# Fitting a minibinder to a DUF1877 protein

How can a small protein cover exposed tryptophans and leucines while also satisfying the backbone groups and charges around them? That is the problem posed by this site on a DUF1877 family protein from Hymenobacter, approached here with a 90-residue minibinder. Every structure and binding outcome below comes from computation rather than experiment.

Target sequence: MENTKADFYSGYEGEPEVVFALTGPSSGTINAWEGHVNAILTAIPPGPLGRWEGLLLPYHLLTGCWGDEQEMVVEDVPLFAAQLLAVNTSCFESETRRFHEALQALIQQAVSDGGELRISRF

Starting binder: RHFSAPVRDALDEGVLDRLDDPDLEVRARVDSLPQRPISVKLDMKGADEDLVEEVASSFRERGFKNVATVVYRASDGDLVWIAFGVRLRN

Computed backbone of the complex, before any changes:
């Protein structure tokens, strides 16, 4: 079993870091500068009632000013995968596009084997 | 209370005046890195649904997109109302 690891945080020390972790039949981590994550997730529209769906709610709770949580479980991994697939990254910097590609691969692993996906912020 | 320029630019003066209430606790987060969308998030204790919707409406009127509101219960038991919006670059 192969442990996938990707680093998109190097060079941003001192800035917030976001970690996506897959556990279960397959495992893997992605460490990212929050700027990459914010660019992608803020491009995802909320649901019809102005409510955050999929990954958006856990992410925004982790970045909340009164939040004590350092880690959240992604409850609807298939929805998150669909959200990521729909993001148009052609206007983003190449490093952010590579991050998006890596995150898509990790999420597809989670969908395929039913593993647990967690998001943490440091 | 003093809000940064991106926050002041996202809100009309009437809403800014309401957010100057000493009984409100307001914390703001702005992401405005060069050549990236500008996002504004306001986390508010002591607010209610009417106020958070006024903030969200002000975001929409000033061209912010992906505008969302949510309420959650913080670990200390207090409700936190959040308004968020993104100003996309064309």

Swaps are always in the binder. Each design is built on the current lead, initially the starting binder, and compared with it.

## Design 1

Q: Binder A68, on strand 3, rests against target P46 and W52. What does A68L do to engagement?

A: It probably weakens it, so the lead stays. No reliable binding arrangement emerges. The space between the two target rings may be too tight for leucine.

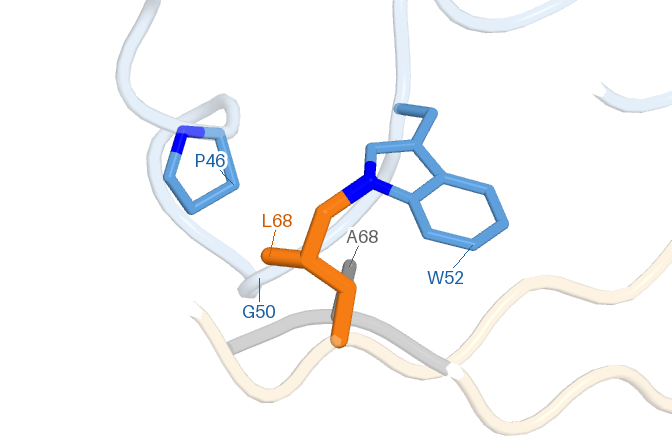
A68L near target P46, G50 and W52, with the old side chain gray, the new one orange and target residues blue. Each close-up shows one of several predicted models, with close polar atoms joined by dashes; only those that persist from model to model count as bonds in the text.

## Design 2

Q: Binder R29, on strand 1, pairs with target E34 and touches T63, close to the like-charged R121. Binder loop residue R36 touches target W33 and A39, pairs with E93, and hydrogen-bonds to T96 and the G35 backbone. Is R29K+R36V beneficial, detrimental or neutral?

A: Neutral in the prediction, and not kept. K29 only grazes the target, while V36 retains just the contact with target A39. The arginines' salt bridges appear dispensable, though the swaps could offset each other.

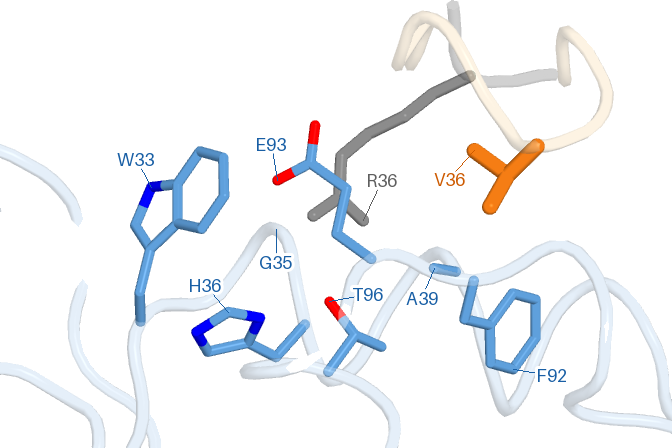
R36V with target residues including W33, A39, E93 and T96.

## Design 3

Q: Binder K41, on strand 2, hydrogen-bonds to target T63 and to the backbone at H60 and T63. Would you expect K41L to help?

A: No, it should hinder engagement, and it is dropped. The model cannot place this binder with confidence. Leucine has no side-chain hydrogen-bond donor, which likely leaves the target's oxygens unsatisfied.

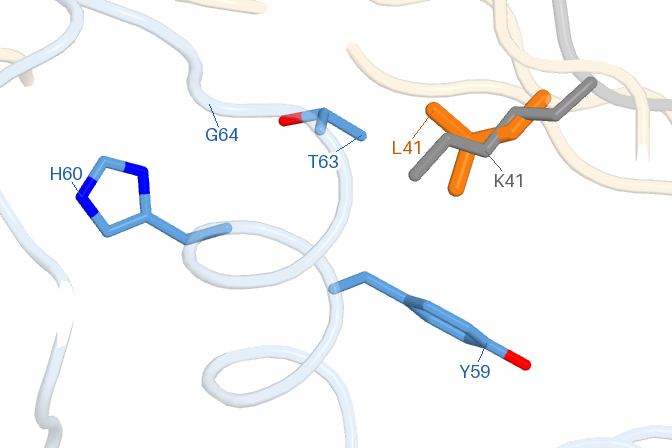
K41L beside target Y59, H60, T63 and G64.

## Design 4

Q: Binder loop residue N66 hydrogen-bonds to the target T42 backbone and lies against P45 and P46. What is the expected outcome of N66S?

A: Probably diminished binding, with no dependable model of the complex. The lead stands. Serine can donate a hydrogen bond but may be too short to reach that backbone.

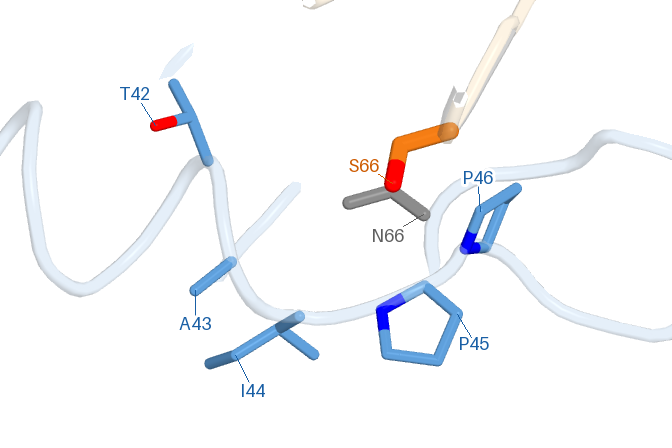
N66S laid onto the earlier design's pose, beside target T42 through P46.

## Design 5

Q: Binder K41 donates hydrogen bonds to target H60 and T63. Could K41E weaken the interaction?

A: Yes, it likely does, and it is set aside. The binder's placement becomes uncertain. Glutamate, like leucine, cannot donate to backbone carbonyls, suggesting that this position needs a donor and not merely a polar group.

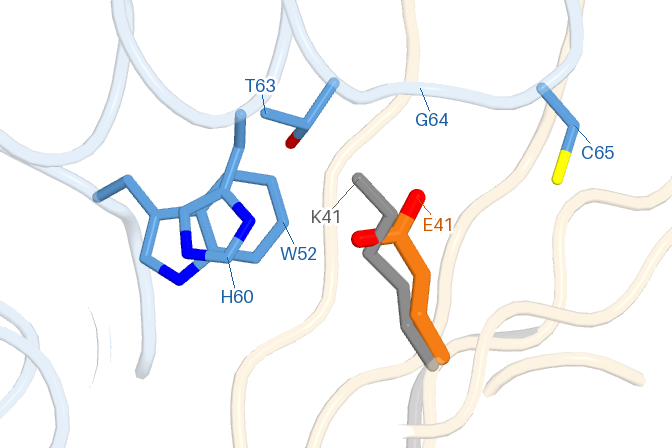
K41E near target H60, T63, G64 and C65.

## Design 6

Q: Binder R29 pairs with target E34, and binder V80, on strand 4, touches target W66. Is R29D+V80Y likely to hurt?

A: Yes, it likely hurts, and neither swap is kept. No convincing complex forms in the model. Aspartate may repel target E34, or tyrosine may crowd W66, but the two effects cannot be separated.

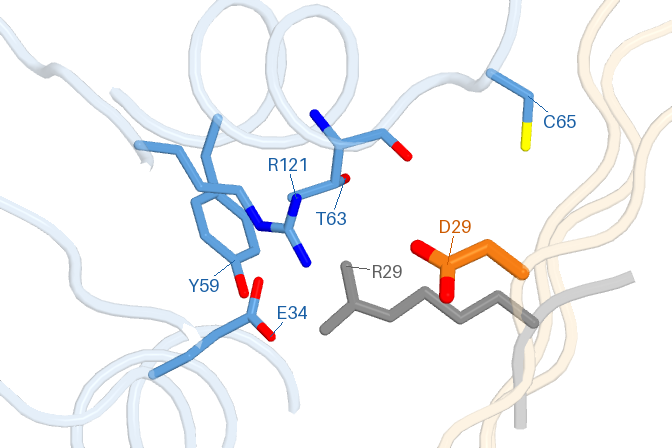
R29D with target residues including E34, T63 and R121.

## Design 7

Q: Binder N66 sits against the target backbone at T42 and the prolines P45 and P46. What consequence do you predict for N66G?

A: Probably weaker engagement, so asparagine stays. The binding geometry is again unresolved. Together with serine, glycine suggests that the amide's reach and packing both matter.

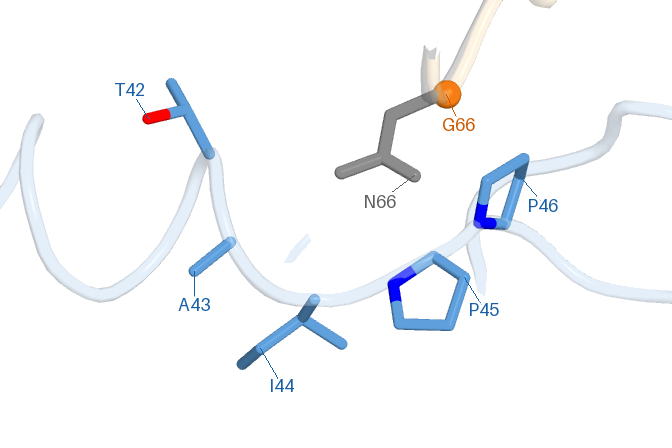
N66G laid onto the earlier design's pose, beside target T42 through P46.

## Design 8

Q: Binder I82, on strand 4, packs against target W52. Which label fits I82M: beneficial, detrimental or neutral?

A: Beneficial, as computed, and this becomes the current lead. M82 still meets target W52. Binder V70 now reaches target L61, and binder Y72 gains contact with target G64 and a hydrogen bond to the C65 backbone, although binder K41 loses its bond to target H60. Flexible, unbranched methionine may let the sheet settle closer.

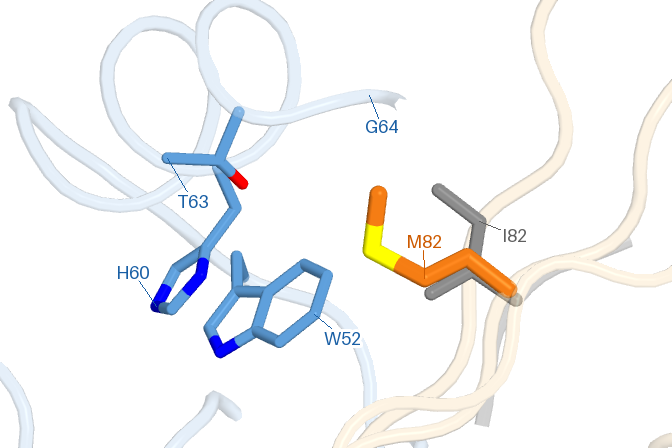
I82M near target W52, H60, T63 and G64.

## Design 9

Q: Binder loop residue Q35 has no lasting target contact. Would you expect Q35L to help?

A: No, predicted engagement seems unaffected, and the lead is unchanged. Leucine also finds no steady partner, so its hydrophobic surface presumably adds nothing.

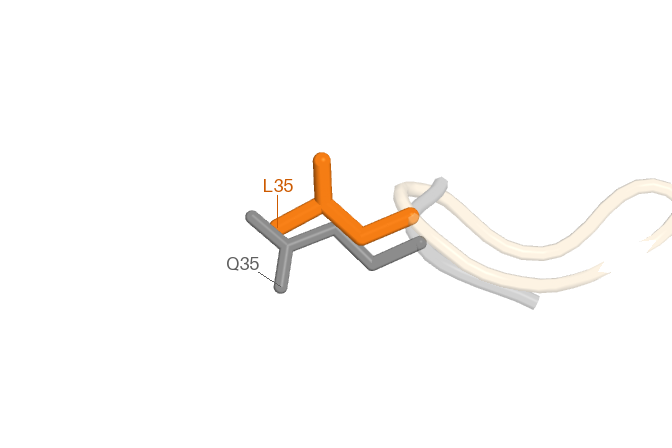
Q35L, with no target residue close enough to draw.

## Design 10

Q: Binder K45, on strand 2, lies against target W66. Binder V70, on strand 3, touches target W52 and L61. What binding outcome do you expect from K45R+V70E?

A: Probably greatly improved binding, and both swaps enter the current lead. R45 stays on target W66, while E70 forms a salt bridge with target R51 and packs against W52 and L57. Binder K41 regains its bond to target H60, and binder F84 loses contact with target T42. The new charge pair is a plausible cause, but so is arginine's flat guanidinium group beside tryptophan. Neither swap can take sole credit.

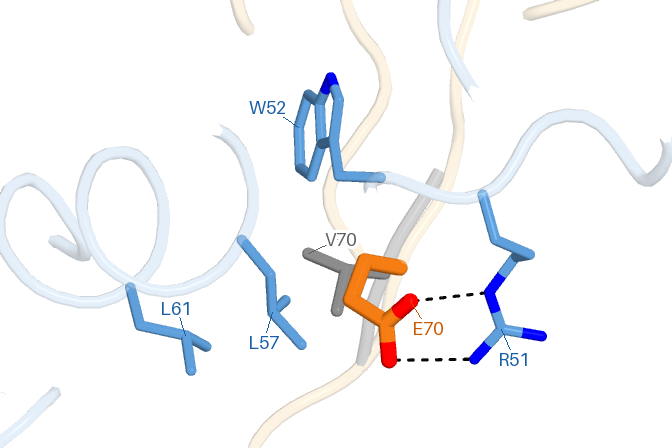
V70E among target R51, W52, L57 and L61.

## Design 11

Q: Binder S58, in helix 3, makes no steady contact with the target. Could S58A weaken the interaction?

A: Unlikely; predicted binding stays similar, and the swap is not adopted. Alanine suits helices, but it too stays clear of the target.

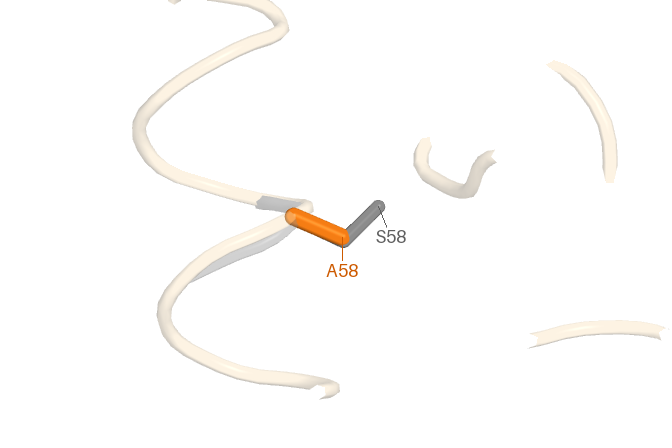
S58A, with no target residue close enough to draw.

## Design 12

Q: Binder P37, on strand 2, has no persistent target partner. Could you say whether P37G is likely to hurt?

A: No, the interaction probably stays the same, as does the lead. Glycine makes no steady contact, but its neighbours shift. Binder L33, P34 and Q35 meet target T42, A39 and C91, respectively. Binder L33 and R36 leave target W33, and R36 loses its bond to the target G35 backbone. Gains and losses may cancel.

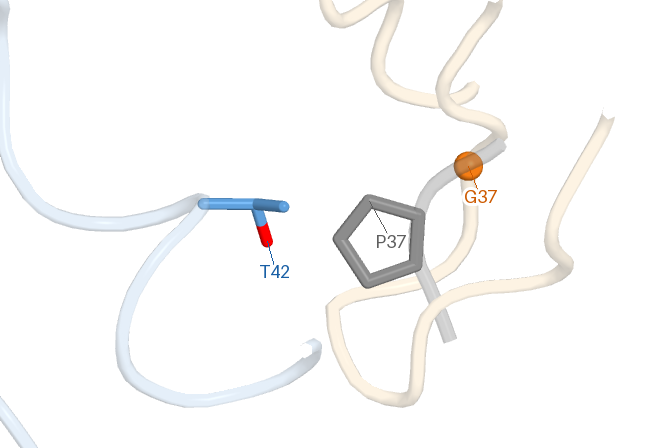
P37G near target T42.

## Design 13

Q: Binder R73, on strand 3, only brushes target W66. Predict the consequence of R73K.

A: Probably no change in engagement, and it is not retained. Lysine skims target W66 and G67. Binder R29 gains a bond to the target T63 backbone and binder S75 touches target D68, while binder R36 loses its pairing with target E93. This peripheral position seems to accept either basic residue.

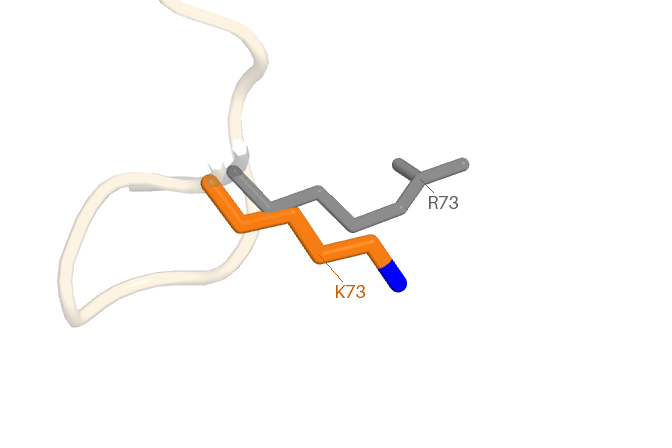
R73K, with no target residue close enough to draw.

## Design 14

Q: Binder A74, on strand 3, makes marginal contact with target W66. Would you label A74L beneficial, detrimental or neutral?

A: Detrimental, by prediction, so alanine remains. Leucine packs against target W66, but binder Y72 loses contact with target W66 and G67, and binder T69 loses its backbone bond to target R51. The extra bulk may displace the strand.

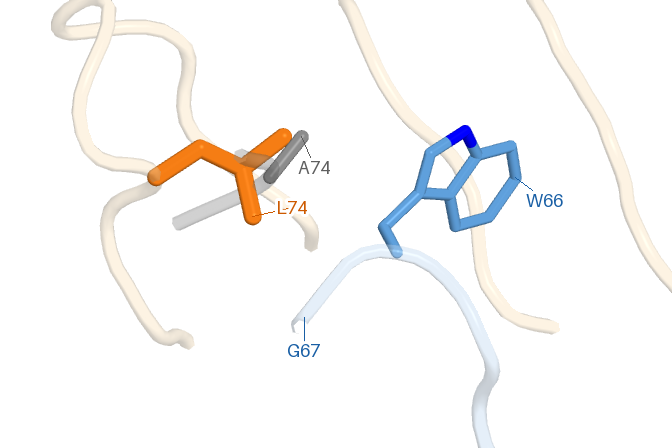
A74L beside target W66 and G67.

## Design 15

Q: Binder E70 pairs with target R51 and touches W52 and L57. Should E70Y help engagement?

A: No, it should hinder it severely, and glutamate stays. Tyrosine touches target W52, L57 and L61, but the salt bridge disappears. So do the backbone bond from binder T69 to target R51 and the contact of binder Y72 with target G67. Added packing apparently cannot replace the charge, and the ring may also crowd the strand.

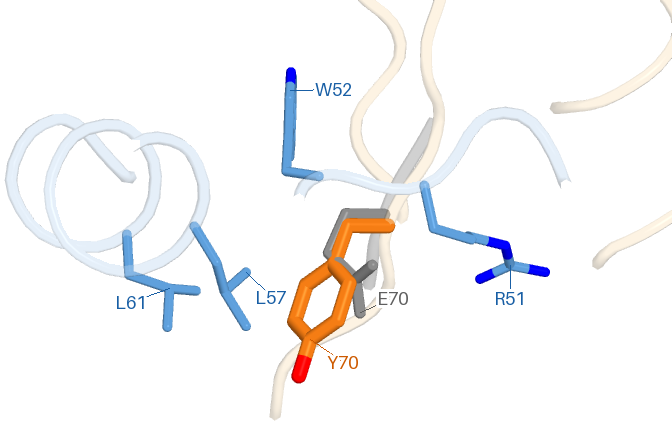
E70Y among target R51, W52, L57 and L61.

## Design 16

Q: Binder P37 lacks a steady target contact in the current lead. What is the expected outcome of P37K?

A: Probably improved binding, making this the current lead. Lysine has no steady partner either. Binder P34 gains target A39 and F92, and binder Q35 gains target C91. Binder L33 and R36 leave target W33, and R36 loses its bond to the target G35 backbone. Glycine produced a similar shift with no predicted gain, so the contacts do not fully explain the difference.

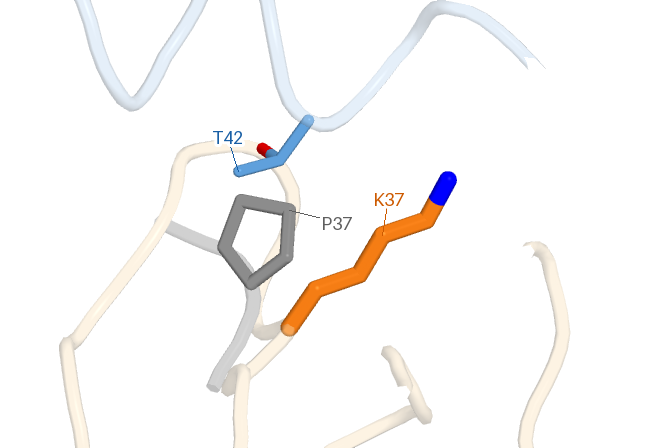
P37K near target T42.

## Design 17

Q: Binder A74 sits at the fringe of target W66. Could A74S weaken the interaction?

A: Unlikely; it should stay similar, and the lead holds. Serine packs against target W66. Binder S75 gains a backbone hydrogen bond with target W66 and contact with D68, while binder Y72 loses target L61. Unlike leucine, serine seems small enough to fit.

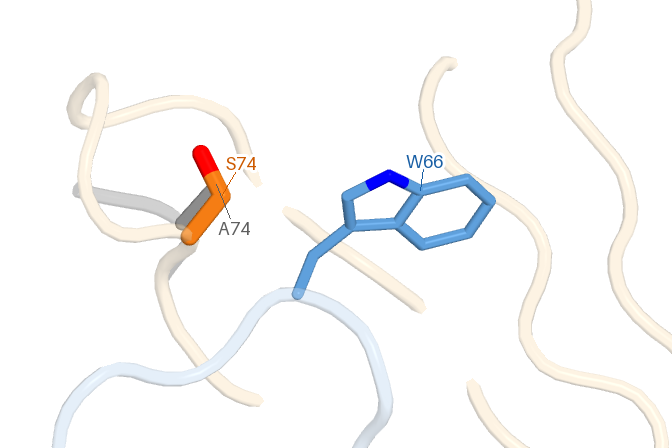
A74S beside target W66.

## Design 18

Q: Binder Q35 now touches target C91, and binder A74 grazes target W66. Is Q35L+A74S likely to hurt?

A: No, the interaction probably stays the same, and the pair is not carried forward. L35 reaches target C91 and F92, S74 meets target W66, and binder S75 again engages target W66 and D68. These added contacts may be too peripheral to matter.

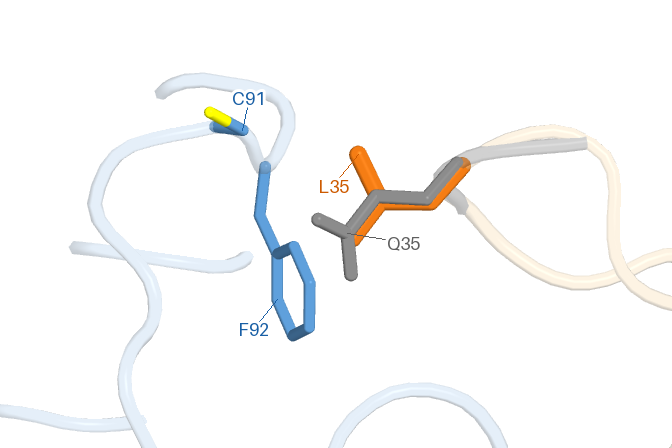
Q35L beside target C91 and F92.

## Design 19

Q: Binder P34, on strand 1, packs against target A39 and F92. What do you predict for P34K?

A: Probably weaker engagement, so proline is kept. Lysine trades that packing for a salt bridge with target E93. Binder E49 also pairs with target R51, and binder S75 bonds to the target W66 backbone. These polar gains may not repay the loss of proline's nonpolar fit and rigidity.

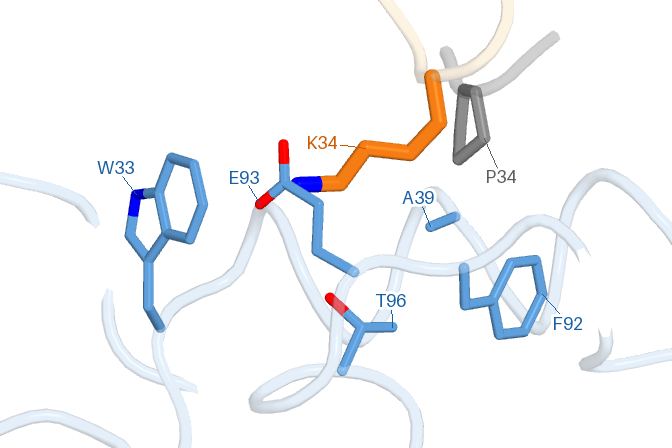
P34K with target residues including A39, F92 and E93.

## What the predictions favor

The best binder overall is design 16, carrying P37K+K45R+V70E+I82M. It is predicted to bind far better than the start, with a confidently modelled interface.

Final binder: RHFSAPVRDALDEGVLDRLDDPDLEVRARVDSLPQRKISVKLDMRGADEDLVEEVASSFRERGFKNVATEVYRASDGDLVWMAFGVRLRN

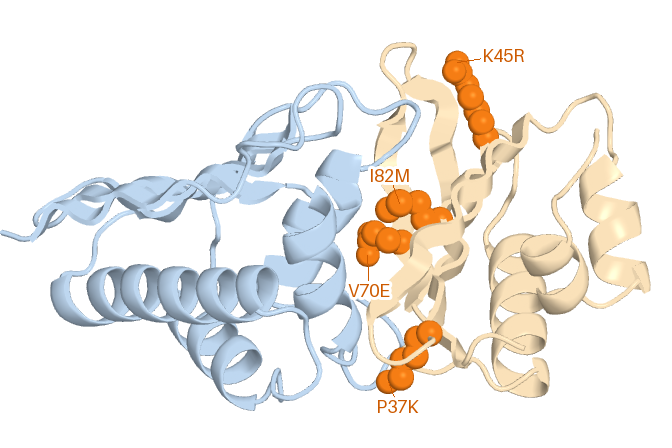
The final complex, with the target pale blue, the binder pale orange and side chains that differ from the start as orange spheres.

The predictions favor a binder sheet that covers target W52 and W66 while satisfying the polar groups nearby. Around target W52, they prefer small A68, flexible M82 and acidic E70, which also pairs with target R51. Binder F84 completes that patch, and binder T69 bonds to the target backbone at G50 and R51. Around target W66, binder Y72, D43, V80 and R45 supply packing, though arginine's own contribution is never isolated.

Hydrogen-bond donors with enough reach are favored at binder K41, facing target H60 and T63, and at binder N66, facing the target T42 backbone. At the edge, the models prefer proline at binder 34 against target A39 and F92, and lysine at binder 37, for reasons that remain unclear.

The predictions argue against bulky residues at binder 68 and 74, tyrosine at 70, losing the donor at 41, shortening 66, and combining aspartate at 29 with tyrosine at 80. They also disfavor trading the packing at 34 for a peripheral salt bridge.